# A nanobody against a Cyanidiaceae ribosomal protein/NADH dehydrogenase domain-containing protein

The target is a ribosomal protein/NADH dehydrogenase domain-containing protein from Cyanidiaceae.

Target sequence: MAWVARLSITFHELRFIYHTQAPSSAGVRAFLERHYATVKELNPGLPIYVRPSDGVPEPYVAARIGGGEYLKREAGGQSADGVMRLLEQMVAVTPPLDPLMRRHQLADVV

Starting nanobody, numbered sequentially along the chain: QVQLQESGGGLVQAGGSLRLSCATSTHLSRIYAMAWFRQAPGKEREFVAVLNLRTDSTDYANSVKNRFTISRDNAKNTVYLQMNSLKPEDTAVYYCAAVSLSGRLTSGELGINWGQGTQVTVSS

All structures and changes in binding described here are computed, not measured.

## CDR contacts near the target's Glu69

The first mutant combines Y32H, D59V and I112F. In the starting nanobody, our baseline, CDR1 Tyr32 rests against the target's Glu69, CDR2 Asp59 forms a salt bridge with its Arg6, and CDR3 Ile112 lies against its Leu71, Arg73 and Val93. Predicted binding is much weaker, and no reliable pose emerges. The lost charge pair or a crowding phenylalanine could be responsible, but the three mutations cannot be separated.

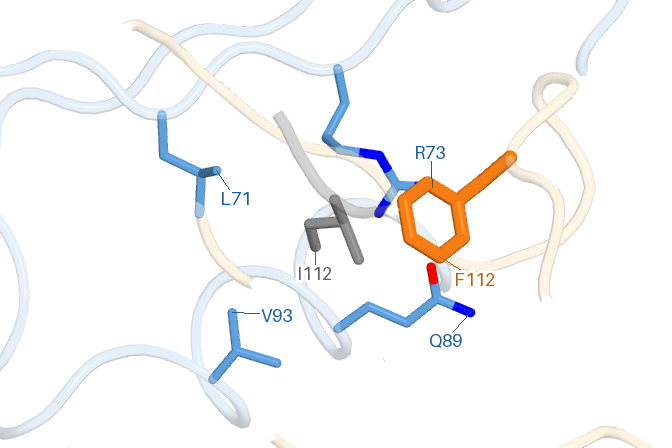
I112F overlaid on the baseline pose near target Leu71, Arg73, Gln89 and Val93, with the old side chain gray, the new one orange and target residues blue. Only one of the repeated predictions is pictured each time, with dashes for its possible hydrogen bonds; the text counts only contacts that most of the models share.

G108S gives a side chain to a CDR3 glycine that hydrogen-bonds, backbone to backbone, with the target's Tyr70. The modelled interface deteriorates sharply, leaving the nanobody's position uncertain. Serine could in principle make the same bond, so the contacts do not explain this. A change in the loop's preferred shape is one possibility.

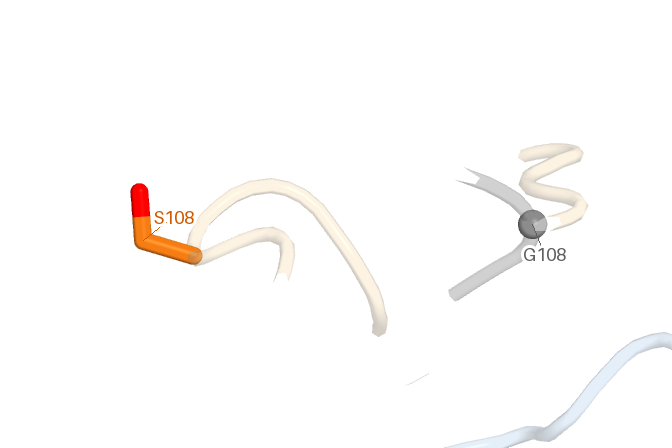
G108S overlaid on the baseline pose, with no target residue near enough to draw.

## Leu110 and the target strand

Next come V99I, L105N and L110N, all in CDR3. Val99 touches the target's Val93, while Leu105 has no steady partner. Leu110 lies along target residues Glu69 to Leu71, and its backbone pairs with Tyr70 and Lys72. This mutant comes out behind in the prediction. Ile99 still meets Val93, but the pose shifts and Asn110 now hydrogen-bonds farther along the target, at Arg73 and Glu74. CDR2 gains contacts with target Pro95 and Pro96, while the Gly108 backbone bond and the salt bridge from framework Glu44 to target Arg85 disappear. The loop seems to have slipped out of register.

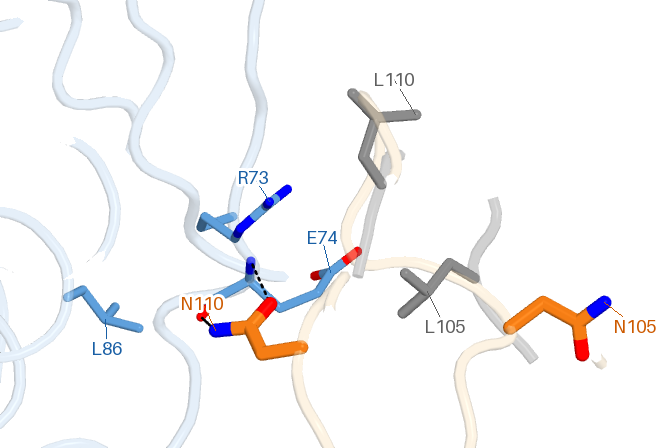
L110N and L105N with target Arg73, Glu74 and Leu86, the old binder laid onto the new pose.

Y32D, L105N and L110Q replace the tyrosine beside target Glu69, the uncommitted Leu105 and the leucine on the strand. Computed binding goes down steeply, with no dependable placement. An aspartate may repel Glu69, and glutamine offers less nonpolar surface to target Leu71, though neither is tested alone.

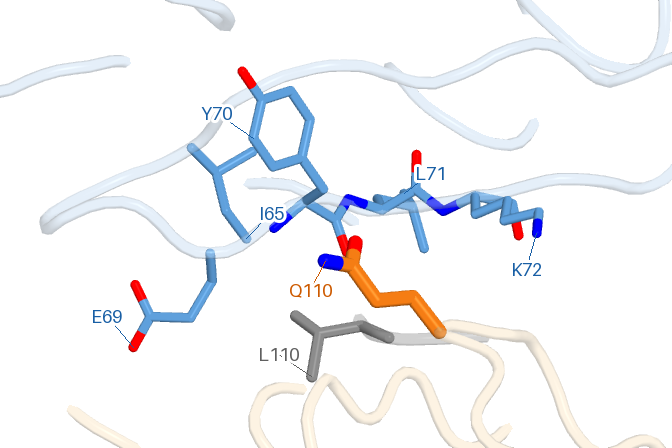
L110Q overlaid on the baseline pose beside target Ile65 and Glu69 to Lys72.

L105F, G108M and L110F enlarge the free Leu105 and the two CDR3 residues that pair with the target backbone. The mutant falls far behind in the prediction. In a shifted pose, Met108 bonds to target Tyr70 and Lys72, Phe105 grazes Glu69, and Phe110 keeps the Lys72 bond but moves over to Arg73, Met90 and Val93. These new hydrophobic contacts apparently do not make up for rearranging the loop.

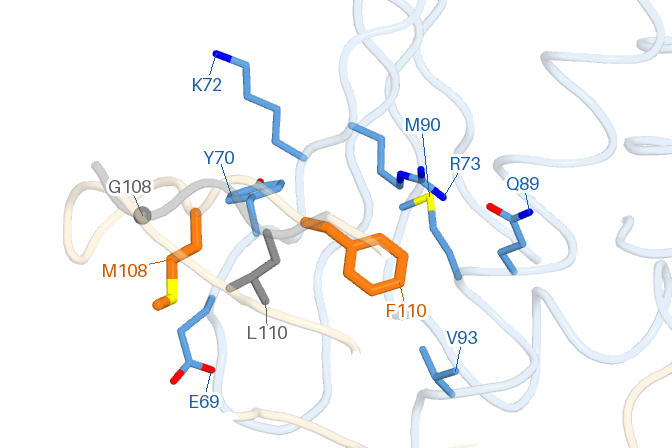
L110F and G108M near target Tyr70, Lys72, Met90 and Val93, the old binder laid onto the new pose.

With L105I, L110I and G111D, the free and strand-bound leucines both become isoleucine, and an acid replaces Gly111, which only brushes target Leu71 and Lys72. Predicted binding is far weaker, and the docking is unresolved. Isoleucine branches closer to the backbone than leucine and may fit differently, while aspartate would be costly to desolvate beside Leu71.

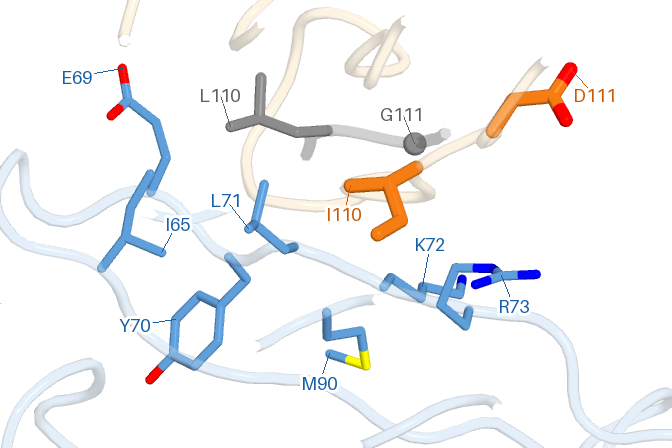
L110I and G111D beside target Ile65, Glu69 to Arg73, and Met90.

A35W changes a CDR1 alanine just within reach of target Val93, and comes with G108R and L110Q at the backbone-pairing positions. The modelled interface deteriorates badly, and no trustworthy complex results. Tryptophan may not fit where alanine sat, but either CDR3 mutation could also account for the loss.

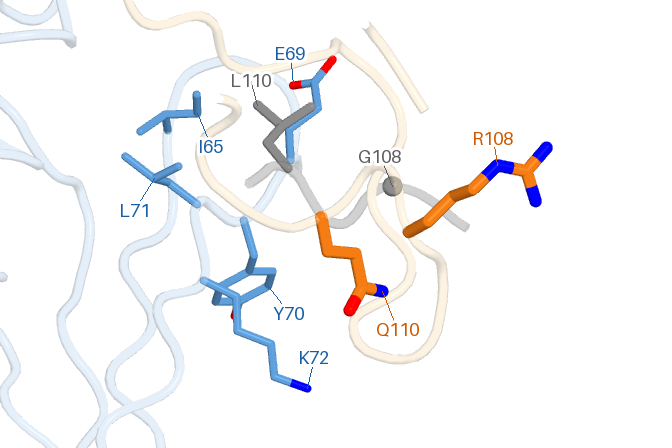
L110Q and G108R overlaid on the baseline pose near target Ile65 and Glu69 to Lys72.

## CDR3 and CDR1 around the target's Leu71

L101P acts alone, at a CDR3 position with no consistent target contact. Computed binding goes down. The pose shifts so that Pro101 meets target Ile65, Glu69 and Leu71, and the nanobody's Ser102 takes over the Tyr70 backbone pairing from Gly108 and Leu110. Proline restricts the backbone, so it probably reshapes the loop, gaining contacts at the expense of a more favorable arrangement.

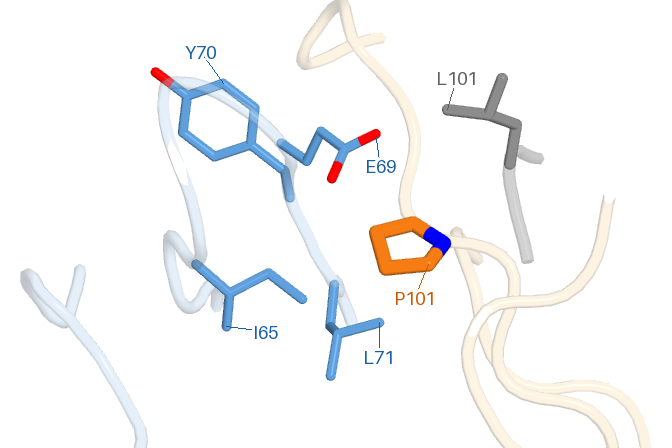
L101P with target Ile65, Glu69, Tyr70 and Leu71, the old binder laid onto the new pose.

The following mutant carries Y32W, A33K and G111L. Tyr32 leans on target Glu69, Ala33 skims Val93, and Gly111 lies lightly against Leu71 and Lys72. It comes out well behind in the prediction, without a settled binding mode. All three side chains grow, so crowding is plausible, as is a penalty for putting lysine beside a valine.

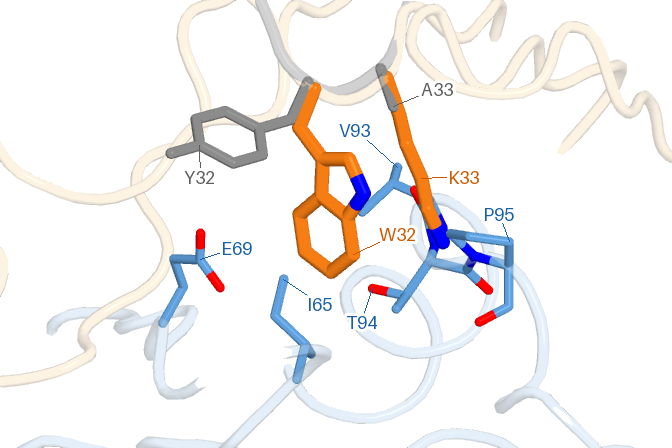
Y32W and A33K overlaid on the baseline pose near target Ile65, Glu69 and Val93 to Pro95.

L110E changes only the leucine lying along target Glu69, Tyr70 and Leu71. Predicted binding becomes much weaker, and the complex cannot be placed with confidence. Here the cause is a single side chain. Glutamate probably gives up hydrophobic contact with Leu71 while bringing like charge close to Glu69.

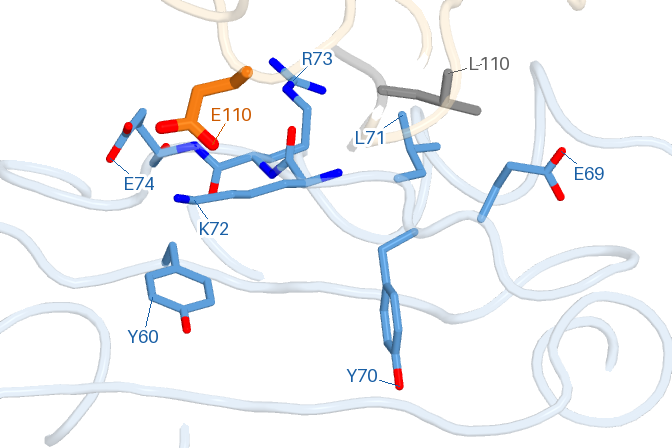
L110E overlaid on the baseline pose beside target Tyr60 and Glu69 to Glu74.

G111T puts a small, branched alcohol in place of the glycine at the fringe of target Leu71 and Lys72. The modelled interface improves greatly. Thr111 hydrogen-bonds to the Lys72 backbone, and neighboring Ile112 gains contact with target Gln89. Threonine is less flexible than glycine and suits extended backbones, so it may steady this stretch as well as adding a bond. This mutant becomes the baseline.

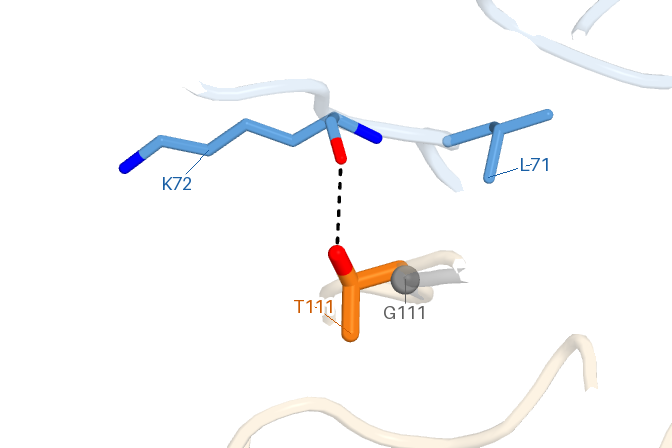
G111T next to target Leu71 and Lys72.

On that background come E109I, L110F and I112Y. Glu109 makes a salt bridge with target Lys72, Leu110 touches Glu69 and Leu71, and Ile112 now sits against Arg73 and Gln89. Computed binding drops a long way, and no clear pose remains. Two aromatic rings may be too much for this segment, although the lost salt bridge cannot be judged separately.

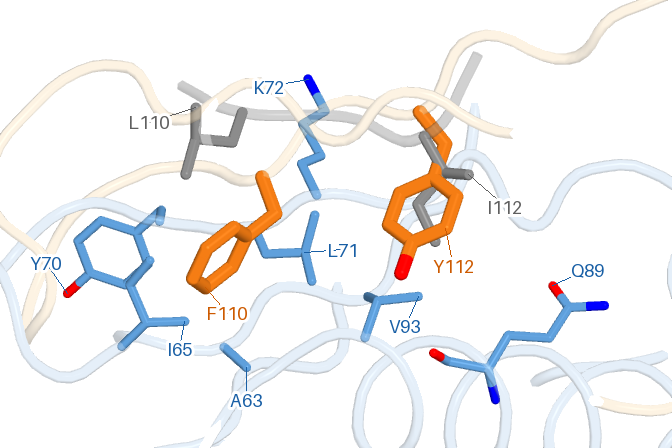
L110F and I112Y overlaid on the baseline pose near target Ile65, Leu71, Lys72, Gln89 and Val93.

## CDR2 and its CDR3 partners

R54P, E109D and L110R alter CDR2 Arg54, which in this baseline forms a salt bridge with target Glu69, along with the glutamate paired to Lys72 and the strand-bound leucine. Predicted binding is far weaker, with no convincing orientation. Proline removes a charge pair, aspartate shortens the reach to Lys72, and arginine puts charge beside Leu71. Any of these could contribute.

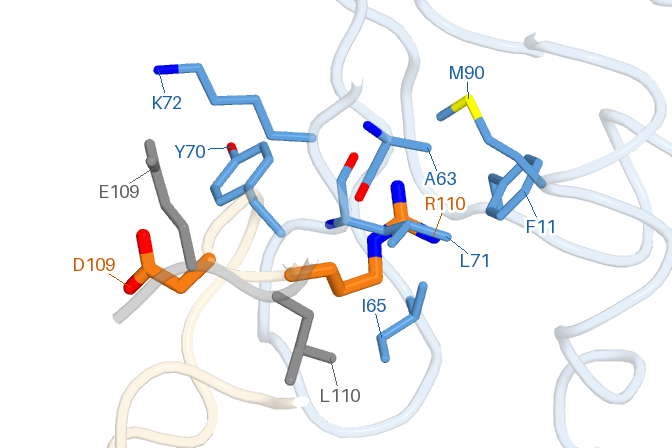
L110R and E109D overlaid on the baseline pose near target Ile65, Tyr70, Leu71 and Lys72.

Now take N52F, S107R and E109I. CDR2 Asn52 makes only glancing contact with target Pro95, CDR3 Ser107 has no regular partner, and Glu109 holds the Lys72 salt bridge. The mutant comes out ahead in the prediction, and all three mutations enter the baseline.

Phe52 spreads over target Val93, Thr94 and Pro95, Ile109 lies against Lys72, and Arg107 finds no steady contact. The nanobody's Tyr32 leaves target Ile65 and Pro95 to hydrogen-bond with Glu69. Ile112 regains Val93 as Val50 loosens from it, and the Thr111 hydrogen bond is no longer evident. An aromatic ring suits a valine and proline surface, making Phe52 an attractive explanation, but no mutant isolates it.

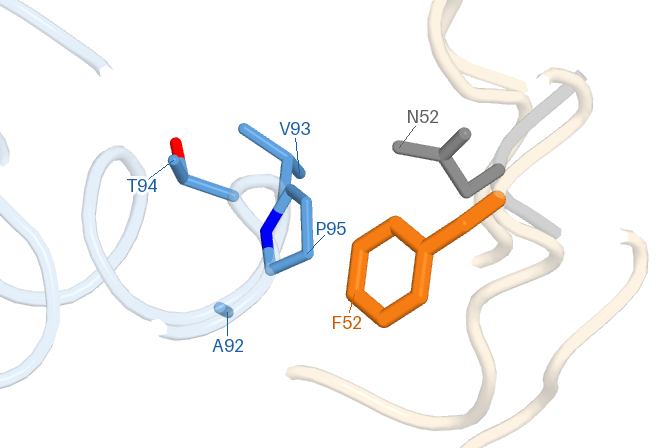
N52F beside target Ala92, Val93, Thr94 and Pro95.

F52R, G108K and T111Q replace that ring, the glycine bonded to target Tyr70, and a threonine now only lightly touching Leu71 and Lys72. Computed binding is essentially unchanged, and the baseline stays. Arg52 keeps only Pro95, Lys108 preserves the backbone bond, Gln111 remains peripheral, and Ile112 loses Val93. Unless opposing effects cancel, none of the three replaced residues is indispensable here. In particular, position 108 can carry a side chain in this setting.

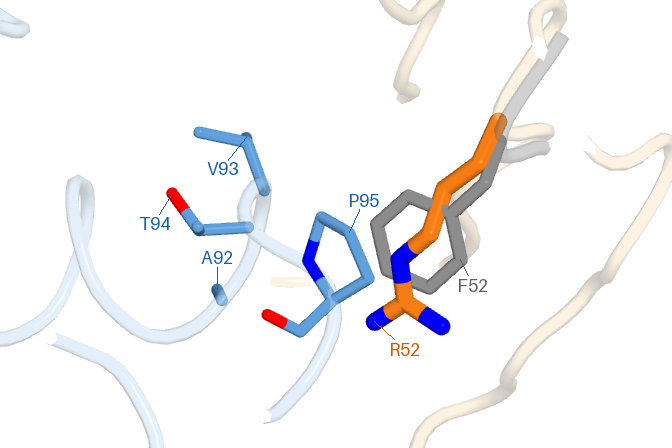
F52R beside target Ala92, Val93, Thr94 and Pro95.

Y32S, G108A and T111F shorten the tyrosine hydrogen-bonded to target Glu69, add a methyl at the Tyr70-bonded glycine, and put a ring beside Leu71 and Lys72. The modelled interface deteriorates severely, yielding no credible pose. Serine may fall short of Glu69, and phenylalanine may crowd the strand. Size alone at 108 is an unlikely cause, given that lysine was accommodated.

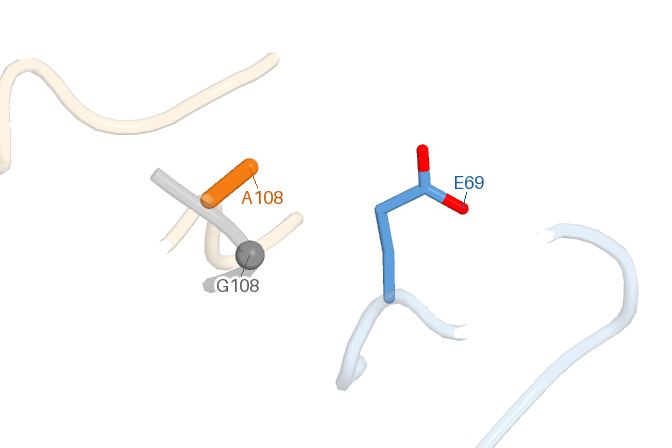
G108A near target Glu69.

T58Y changes a CDR2 residue without a steady partner, while L110I and T111I change the strand-bound leucine and its lightly engaged neighbor. Predicted binding is again much weaker, and the nanobody's placement is doubtful. The two mutants containing L110I so far have both fared poorly, which casts suspicion on it without proving the case.

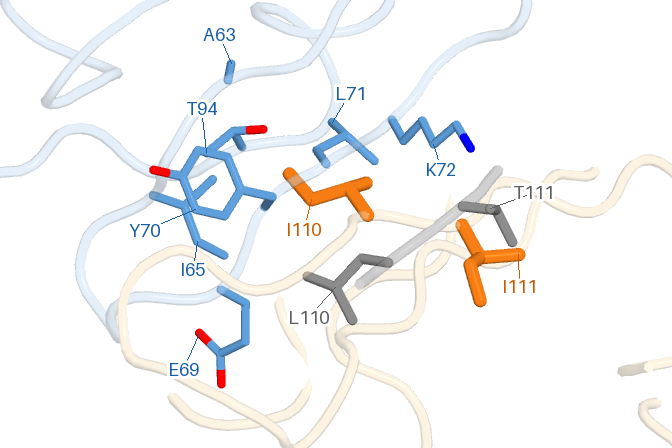
L110I and T111I overlaid on the baseline pose near target Ile65, Glu69 to Lys72, and Thr94.

V50Q, S57N and L110I pair the same leucine mutation with two in CDR2, where Val50 just reaches target Ala92 and Val93, and Ser57 brushes Arg102. Computed binding goes down heavily. The nanobody adopts a different pose, with Gln50 on target Pro96, Asn57 near Asp98 and Pro99, and Ile110 grazing Ile65 and Gly66. Position 110 has lost its backbone pairing, which probably helped fix the orientation.

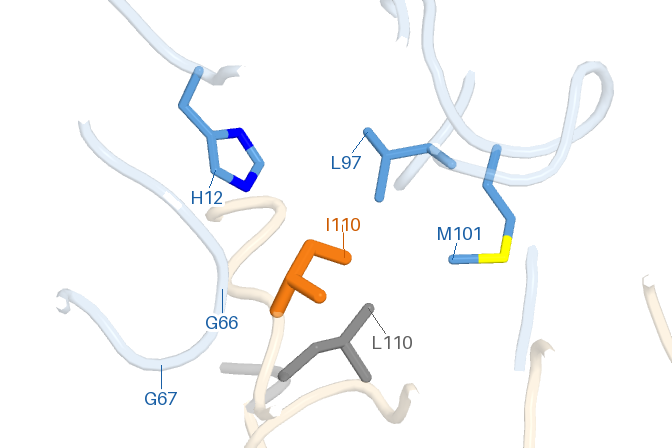
L110I near target His12, Gly66, Gly67, Leu97 and Met101, the old binder laid onto the new pose.

## The whole interface

The best design carries N52F, S107R, E109I and G111T. Its predicted binding is far stronger than the starting nanobody's, and its interface is modelled with confidence.

Final sequence: QVQLQESGGGLVQAGGSLRLSCATSTHLSRIYAMAWFRQAPGKEREFVAVLFLRTDSTDYANSVKNRFTISRDNAKNTVYLQMNSLKPEDTAVYYCAAVSLSGRLTRGILTINWGQGTQVTVSS

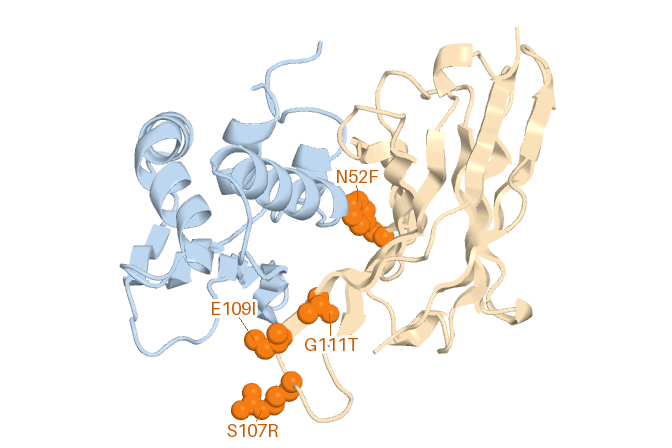
The final complex, target pale blue and nanobody pale orange, with the mutated side chains as orange spheres.

The predictions favor a CDR3 whose residues 108 and 110 pair with the backbone of target Tyr70 and Lys72. Leucine is the choice at 110, against target Glu69 and Leu71. Every mutant replacing it falls behind, though only glutamate is tested alone. Glycine is the safest option at 108, and threonine at 111 gives the one gain traceable to a single mutation. Position 109 can exchange its salt bridge for nonpolar contact with Lys72, at least alongside N52F and S107R.

The models also favor hydrophobic cover for the target's Gln89 to Pro95, supplied by the nanobody's Phe37, Phe47, Phe52, Val99, Ile112 and Trp114, most of them meeting Val93. Of these, Phe52 appears replaceable, and the framework residues are untested. Polar contacts complete the site, with nanobody Tyr32 bonding to target Glu69, Glu44 to Arg85, and Asp59 to Arg103. The predictions argue against charge at 110, serine at 108, proline at 101, and combinations of bulky residues that move CDR3 out of register with the target strand.